Target, a CheW-like domain-containing protein from Myxococcia: MSGGAQGATLMPAWDSDTGAVAVLAVLAGDEAYGFPLSAVREILAPPPLTEVPRAPSHFLGVIAVRGQIITVIDLPKMLHLEAEQTDPYGRILLVDNGEELIGVAVDRVIQVYRMEPNQIEYASAMSAELSDYVVGVGRVPSGSSADAEDMLILIDPVSLLGGVQ

Starting minibinder: PSEREKKLLELLREFLKEDAESEEEAERIIKGAMELYRDYVKTKKDFENFINLIKGLHEEGLLPLIFAN

Co-folded model of the target and the binder:
Amino acid sequence: MSGGAQGATLMPAWDSDTGAVAVLAVLAGDEAYGFPLSAVREILAPPPLTEVPRAPSHFLGVIAVRGQIITVIDLPKMLHLEAEQTDPYGRILLVDNGEELIGVAVDRVIQVYRMEPNQIEYASAMSAELSDYVVGVGRVPSGSSADAEDMLILIDPVSLLGGVQ
Amino acid sequence: PSEREKKLLELLREFLKEDAESEEEAERIIKGAMELYRDYVKTKKDFENFINLIKGLHEEGLLPLIFAN
Repeated sequence: MSGGAQGATLMPAWDSDTGAVAVLAVLAGDEAYGFPLSAVREILAPPPLTEVPRAPSHFLGVIAVRGQIITVIDLPKMLHLEAEQTDPYGRILLVDNGEELIGVAVDRVIQVYRMEPNQIEYASAMSAELSDYVVGVGRVPSGSSADAEDMLILIDPVSLLGGVQ
Repeated sequence: PSEREKKLLELLREFLKEDAESEEEAERIIKGAMELYRDYVKTKKDFENFINLIKGLHEEGLLPLIFAN
């Protein structure tokens, strides 16, 4: 059984090792999102953002970081979710999608969770319109009671370019 | 400084001995971290979350970068 070109080489930093995956949890709009921490390169206080005329609605604009022009996107709009404004109190994550850095506007950075594969409901097992950019949904303890869980929409960094074109 | 702030400062100083290139860089990072702490951390649960954030960033080698601006 050799799977040549169908390997998960560009697939997620979400692959299951023997241990938990480190996940950066953030708030954007009304939802919490998770990024594999291994793909996050910087977490910036938001610099001035330059809007791009006629760009798709999920493109917020560009920023300059040490001489690089970085595209900044809005996660809720990219996922066709109802969105709140993510300006001006938030952060911008610089996320490596395997080819370039993409800026992701977030309202707050929450924490790092160590997440086991059994805490993830993968998107292929869900009938949702989130499959283009989403690995699945993660369940993490809220910490207030044994029954309470927070839900994270888990983002596939590699797929971010797929929605930008 | 509160007991939480003292714990956080001790942790940051310990990590930044390895991670920062100079005392000036370390103090800038600490200052930025304390500003974020004051904005975000209101409850004991918030503090636990913040400590996990700092530890996770350190483990991935990202702690000096979180406050690049």

Nothing here was measured; all structures and outcomes are computed predictions.

## Step 1: G56W

The first swap put tryptophan in place of G56, in the binder's third helix, where glycine only grazed target L37 and V112. Predicted affinity decreased, and the starting design remained the baseline. The variant could not be placed on the target with confidence. The helix probably lay too close to the target here to admit a large side chain.

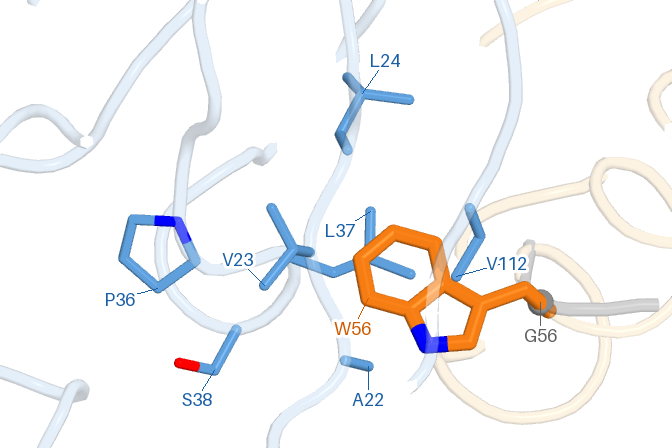
G56W laid onto the earlier pose, with the old residue in gray, the new side chain in orange and target residues, including L24, L37 and V112, in blue. Here and below, any dashes link polar atoms that lie close in one sampled model; the text follows the consensus of the predictions, so the two can differ.

## Step 2: E60L

Binder E60, further along helix 3, rested against target L37 and was changed to leucine. With E60L, the modelled association deteriorated, and the swap was dropped. No reliable pose emerged. Pairing two leucines looks reasonable, but the result suggests that glutamate offered something beyond nonpolar contact, perhaps its charge.

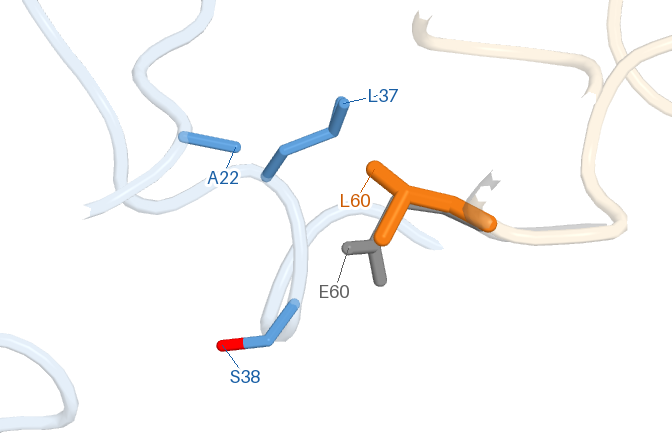
E60L overlaid on the earlier pose, with target A22, L37 and S38.

## Step 3: Y40E

In binder helix 2, Y40 lay against target R108 and V109 and hydrogen-bonded to the V109 backbone. Introducing Y40E was predicted to make binding tighter, and this variant became the baseline. The glutamate gave up the V109 contacts but stayed against R108, adding a salt bridge and a backbone hydrogen bond to it. An acid probably suited this arginine-bearing part of the target better than an aromatic ring did.

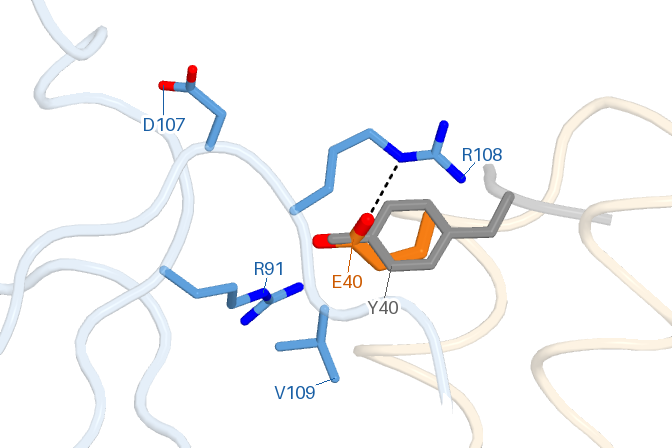
Y40E beside target R91, D107, R108 and V109.

## Step 4: D46N

D46, in binder helix 3, also formed a salt bridge with target R108. It was replaced by asparagine, which is similar in shape but neutral. The computed verdict was much poorer binding, so D46 stayed. The variant had no trustworthy pose, and with so little change in size, the lost charge was the likeliest cause.

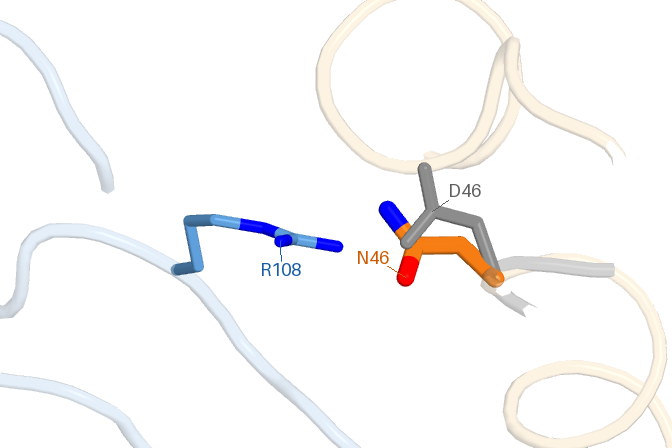
D46N superimposed on the earlier pose, next to target R108.

## Step 5: D39W

Tryptophan replaced binder D39, a helix 2 residue that leaned on target R91 and formed a salt bridge with it. Against the target, the D39W form was predicted to perform worse than the baseline and was set aside. Its placement was too uncertain to read contacts from. Removing the arginine's acidic partner may have been enough to account for the decline.

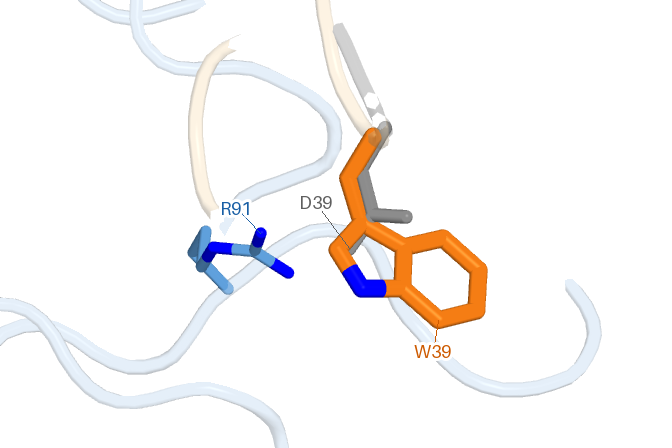
D39W with target R91.

## Step 6: L53S

Binder L53, in the middle of helix 3, nestled against V109 and Q111 on a target strand. It was swapped for serine. Predicted binding after L53S was far weaker, and the leucine was kept. The modelling settled on no convincing complex. A small, polar serine presumably could not cover the surface that leucine had shielded from water.

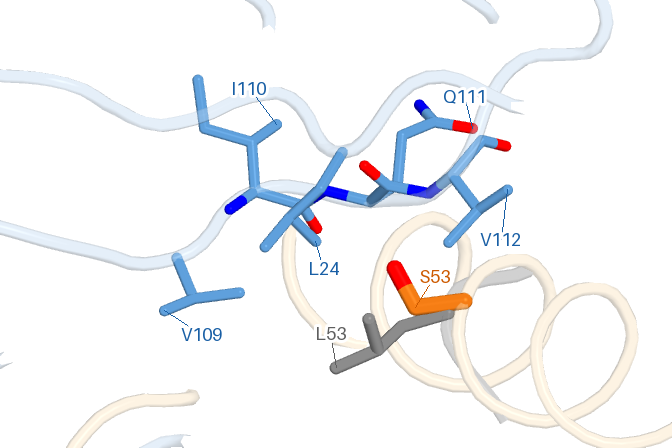
L53S laid onto the earlier pose, facing target L24 and V109 through V112.

## Step 7: L53G

The same leucine was next changed to glycine, removing the side chain that met target V109 and Q111. Expected affinity fell sharply, leaving the baseline as it was. Again there was no dependable pose. Glycine can destabilize a helix, but the simplest reading of both swaps at this position was that the interface relied on leucine's nonpolar bulk.

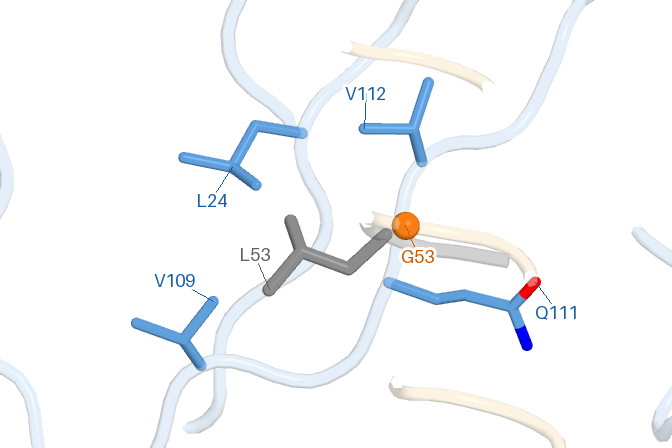
L53G overlaid on the earlier pose, with target L24, V109, Q111 and V112.

## Step 8: L65S

Serine replaced L65 in binder helix 4, which in the baseline only brushed target R41 and E42. With L65S, the modelled association improved greatly, making Y40E/L65S the baseline. Serine touched the same residues just as lightly. Elsewhere, binder E40 lost its salt bridge to target R108, while settling against target V109 and hydrogen-bonding to its backbone. A small polar residue may suit the charged neighbors of position 65 better than leucine, though the local contacts did not explain so large a gain.

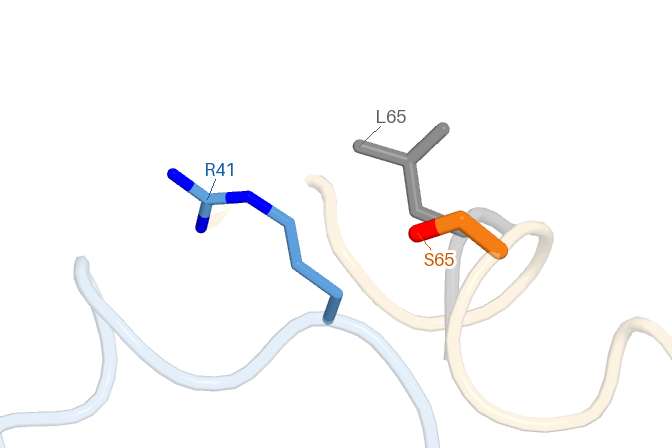
L65S near target R41.

## Step 9: E40K

Binder E40 now touched target R108 and V109, with hydrogen bonds to both. Swapping it for lysine reversed its charge. Adding E40K was expected to make binding much weaker, and glutamate was retained. No bound arrangement could be assigned with confidence. Although E40 no longer formed a salt bridge, a positive charge so near target R108 was probably unwelcome.

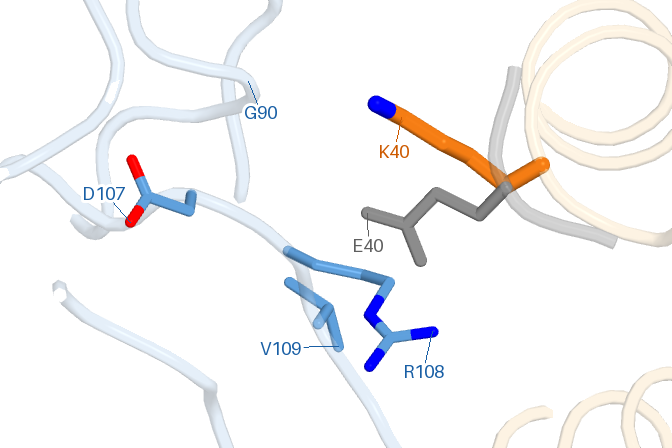
E40K among target G90, D107, R108 and V109.

## Step 10: G56M

Binder G56, still in only glancing contact with target L37 and V112, was changed to methionine. The prediction came down to much poorer binding, and the swap was not kept. As with tryptophan, the pose was unresolved. Even a flexible, unbranched side chain seemed to need more room than this position offered.

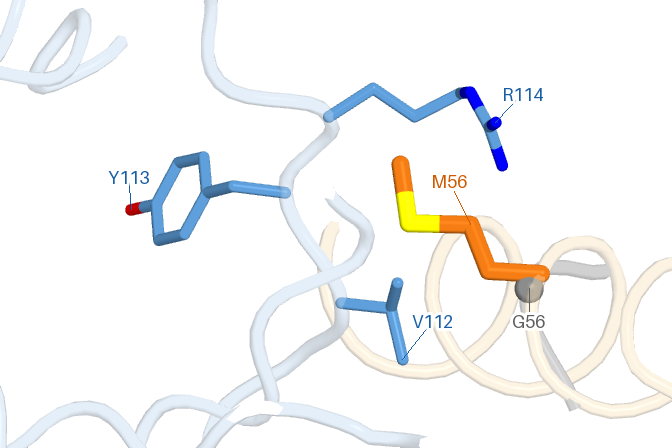
G56M superimposed on the earlier pose, with target V112, Y113 and R114.

## Step 11: L53S with S65 present

L53S was tried again, now on the Y40E/L65S baseline, where binder L53 still pressed on target V109 and Q111. This form performed far worse than the baseline in the prediction, so L53 remained. It again lacked a credible pose. Whatever S65 contributed, it apparently could not make up for the missing hydrophobic contact in helix 3.

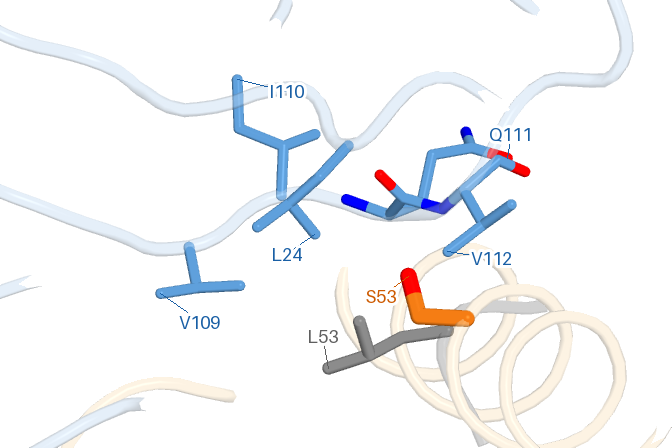
L53S laid onto the earlier design's pose, beside target L24, V109, I110, Q111 and V112.

## Step 12: N49R

Arginine replaced N49 of binder helix 3, which sat against target I110 and Q111 and hydrogen-bonded to the latter. Computed binding after N49R was much weaker, and the baseline stood. The arginine still touched Q111, but the hydrogen bond and the I110 contact were gone. Asparagine's short amide probably met the glutamine at a distance that the longer, charged side chain could not match.

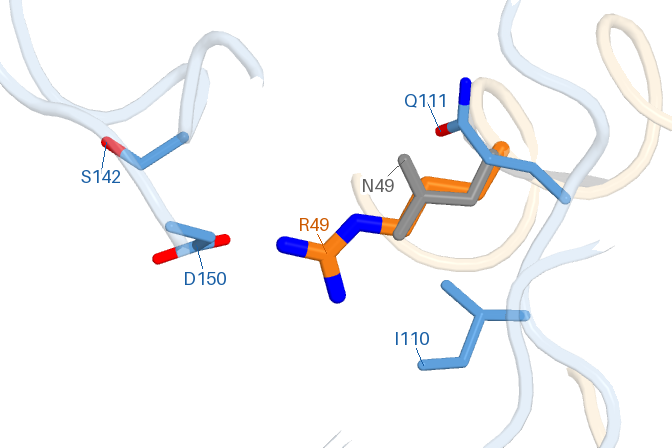
N49R with target I110, Q111, S142 and D150.

## Step 13: L36K

L36, in binder helix 2, lay alongside target R91 and was swapped for lysine. Predicted affinity dropped steeply, and leucine was kept. The lysine brought a positive charge close to R91. Binder D39 also lost its salt bridge to that arginine, and binder E40 lost its packing and backbone hydrogen bond with target R108. Repulsion at one position seemed to disturb contacts along the helix.

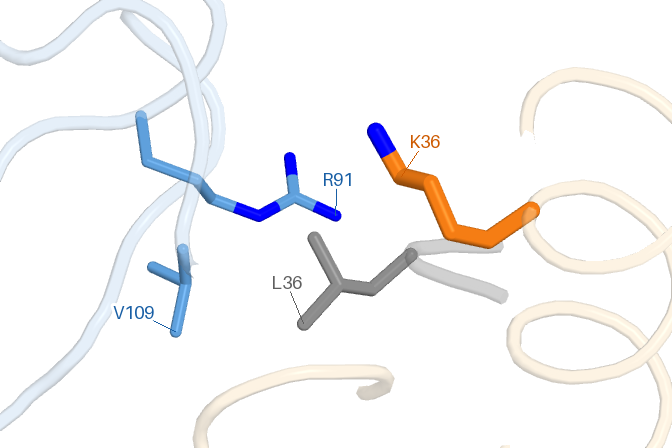
L36K beside target R91 and V109.

## Step 14: E40W

This swap returned an aromatic ring to binder position 40, where glutamate touched and hydrogen-bonded to target R108 and V109. With E40W, the modelled association deteriorated severely, so E40 stayed. Tryptophan kept contact with both residues and the backbone hydrogen bond to R108, but lost the bond to V109. The pose also shifted, breaking the salt bridge from binder D39 to target R91 and separating binder L57 and I66 from target L37 and V40, respectively. Accommodating the ring probably cost contacts across the interface.

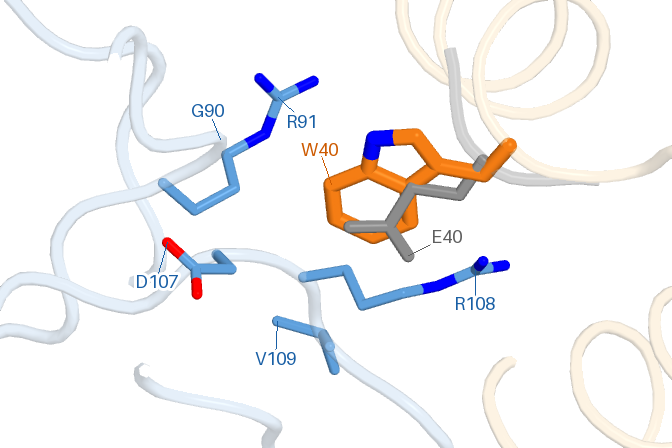
E40W surrounded by target G90, R91, D107, R108 and V109.

## Step 15: L62M

Binder L62, in helix 4, rested on target L37 and was replaced by methionine. Adding L62M was predicted to tighten binding, and the baseline became Y40E/L62M/L65S. Methionine met the same target leucine, so the contacts offered no clear explanation. Its more flexible chain may have fitted the surface better while keeping the contact nonpolar.

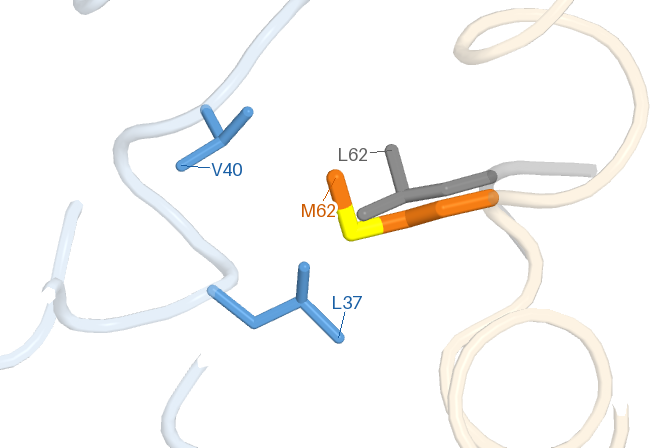
L62M with target L37 and V40.

## Step 16: E40P

Proline was tried in place of binder E40, which still lay against target R108 and V109 and hydrogen-bonded to each. The predicted result was poorer binding, and the swap was discarded. Proline retained only the packing against R108. It has neither a polar side chain nor a backbone NH and tends to strain helices, any of which could have contributed.

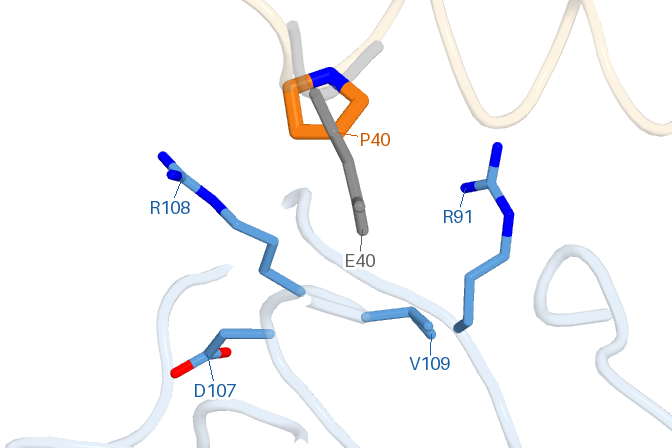
E40P near target R91, D107, R108 and V109.

## Step 17: N52F

Binder N52, in helix 3, touched target Q111 and shared a hydrogen bond with it. It was changed to phenylalanine. Against the target, the N52F form was computed to perform far worse than the baseline and was not carried forward. The ring kept the contact but could not supply the hydrogen bond, and a new backbone hydrogen bond from binder N69 to target R66 did not compensate. As with N49R, the result suggested that Q111 favored a small amide partner.

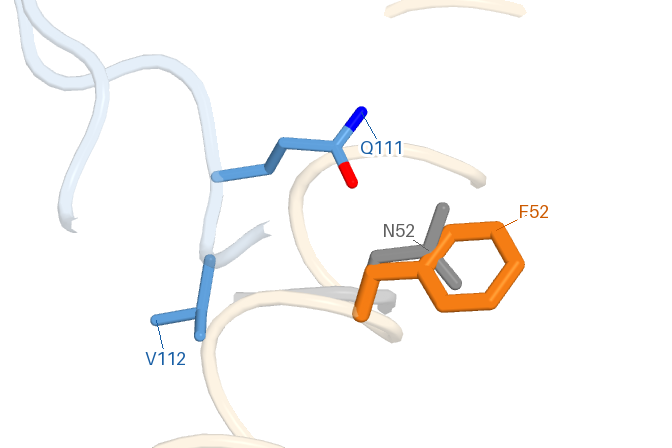
N52F next to target Q111 and V112.

## Step 18: D39Q

Neutral glutamine replaced binder D39, the salt-bridge partner of target R91. Binding after D39Q was predicted to be much weaker, and aspartate was retained. Glutamine still hydrogen-bonded to R91, while binder E40 lost its packing against target V109. Together with D39W, this implied that the negative charge mattered and that a neutral hydrogen bond was a poor substitute.

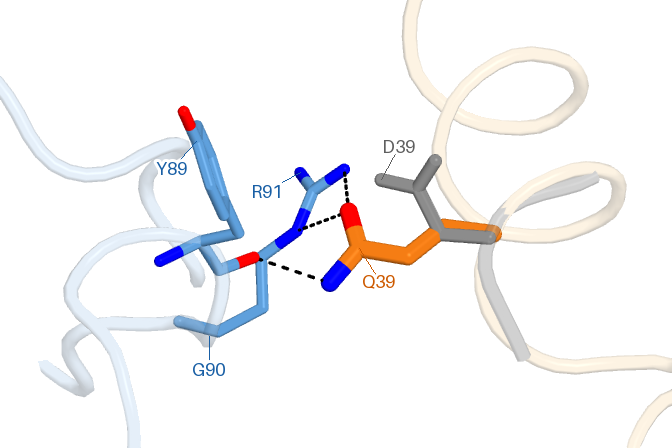
D39Q with target Y89, G90 and R91.

## Step 19: G56A

Alanine added just a methyl group to binder G56, which skimmed target L37 and V112. Expected affinity decreased greatly, and glycine stayed. The alanine made contact with V112, and binder E59 gained a salt bridge to target R114. However, binder N52 lost both its packing and its hydrogen bond with target Q111, and binder E40 lost its bond to the target V109 backbone. Even a methyl group appeared to change how the helix sat, consistent with the crowding inferred for tryptophan and methionine.

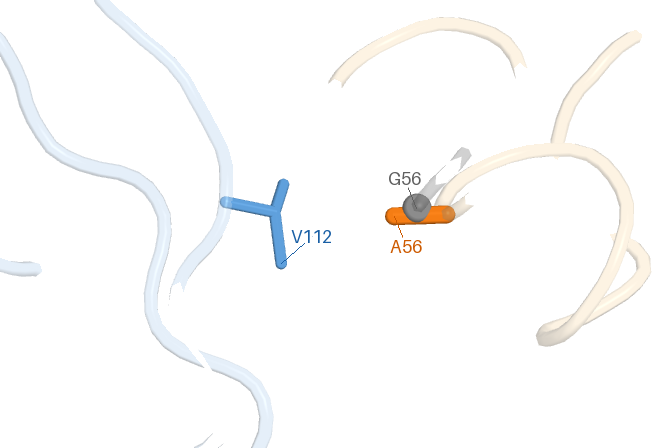
G56A beside target V112.

## The resulting design

The best design in the series was Y40E/L62M/L65S. It was predicted to bind far better than the start, and its interface was modelled with confidence.

Final sequence: PSEREKKLLELLREFLKEDAESEEEAERIIKGAMELYRDEVKTKKDFENFINLIKGLHEEGMLPSIFAN

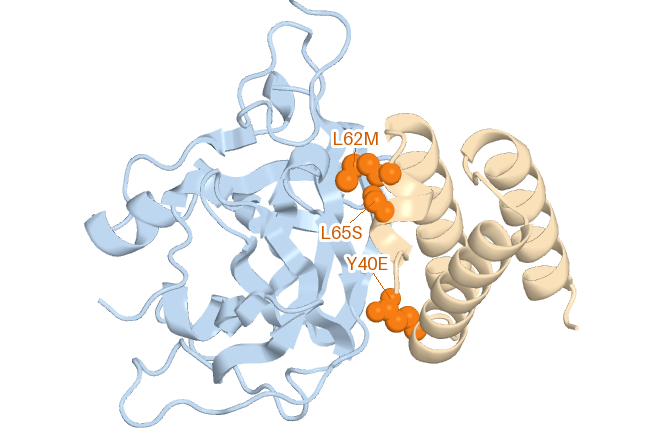
The whole final complex, with the target in pale blue, the binder in pale orange and the Y40E/L62M/L65S side chains as orange spheres.

## What the predictions favored

Along the target strand from V109 to V112, the predictions favored a close fit by binder helix 3. This called for leucine's nonpolar bulk at position 53, short amides at 49 and 52 to hydrogen-bond with target Q111, and glycine at 56. Shrinking L53 or putting a large residue in place of either asparagine was heavily penalized, and every side chain tried at 56 lowered predicted binding.

Around target R91 and R108, they favored acids. Binder D39 and D46 supplied the salt bridges, and neutral amides replaced neither successfully. Glutamate was the best residue tried at binder position 40, where it ended up contributing packing and hydrogen bonds, and L36 gave target R91 an uncharged neighbor. The swaps to avoid here were lysine at 36 or 40, and an aromatic ring or proline at 40.

Target L37 was covered by binder L57, E60 and M62. Methionine was preferred to leucine at 62, and glutamate to leucine at 60, where it also paired with target R114 in the final model. Binder I66 lay against target V40, E42 and I43, with a hydrogen bond between its backbone and that of I43, and binder K45 bonded to the backbone of target S142. K45, L57 and I66 were never varied, so their roles rest on the modelled structure alone. At binder position 65, on the fringe of target R41 and E42, the predictions strongly favored a small, polar serine over leucine.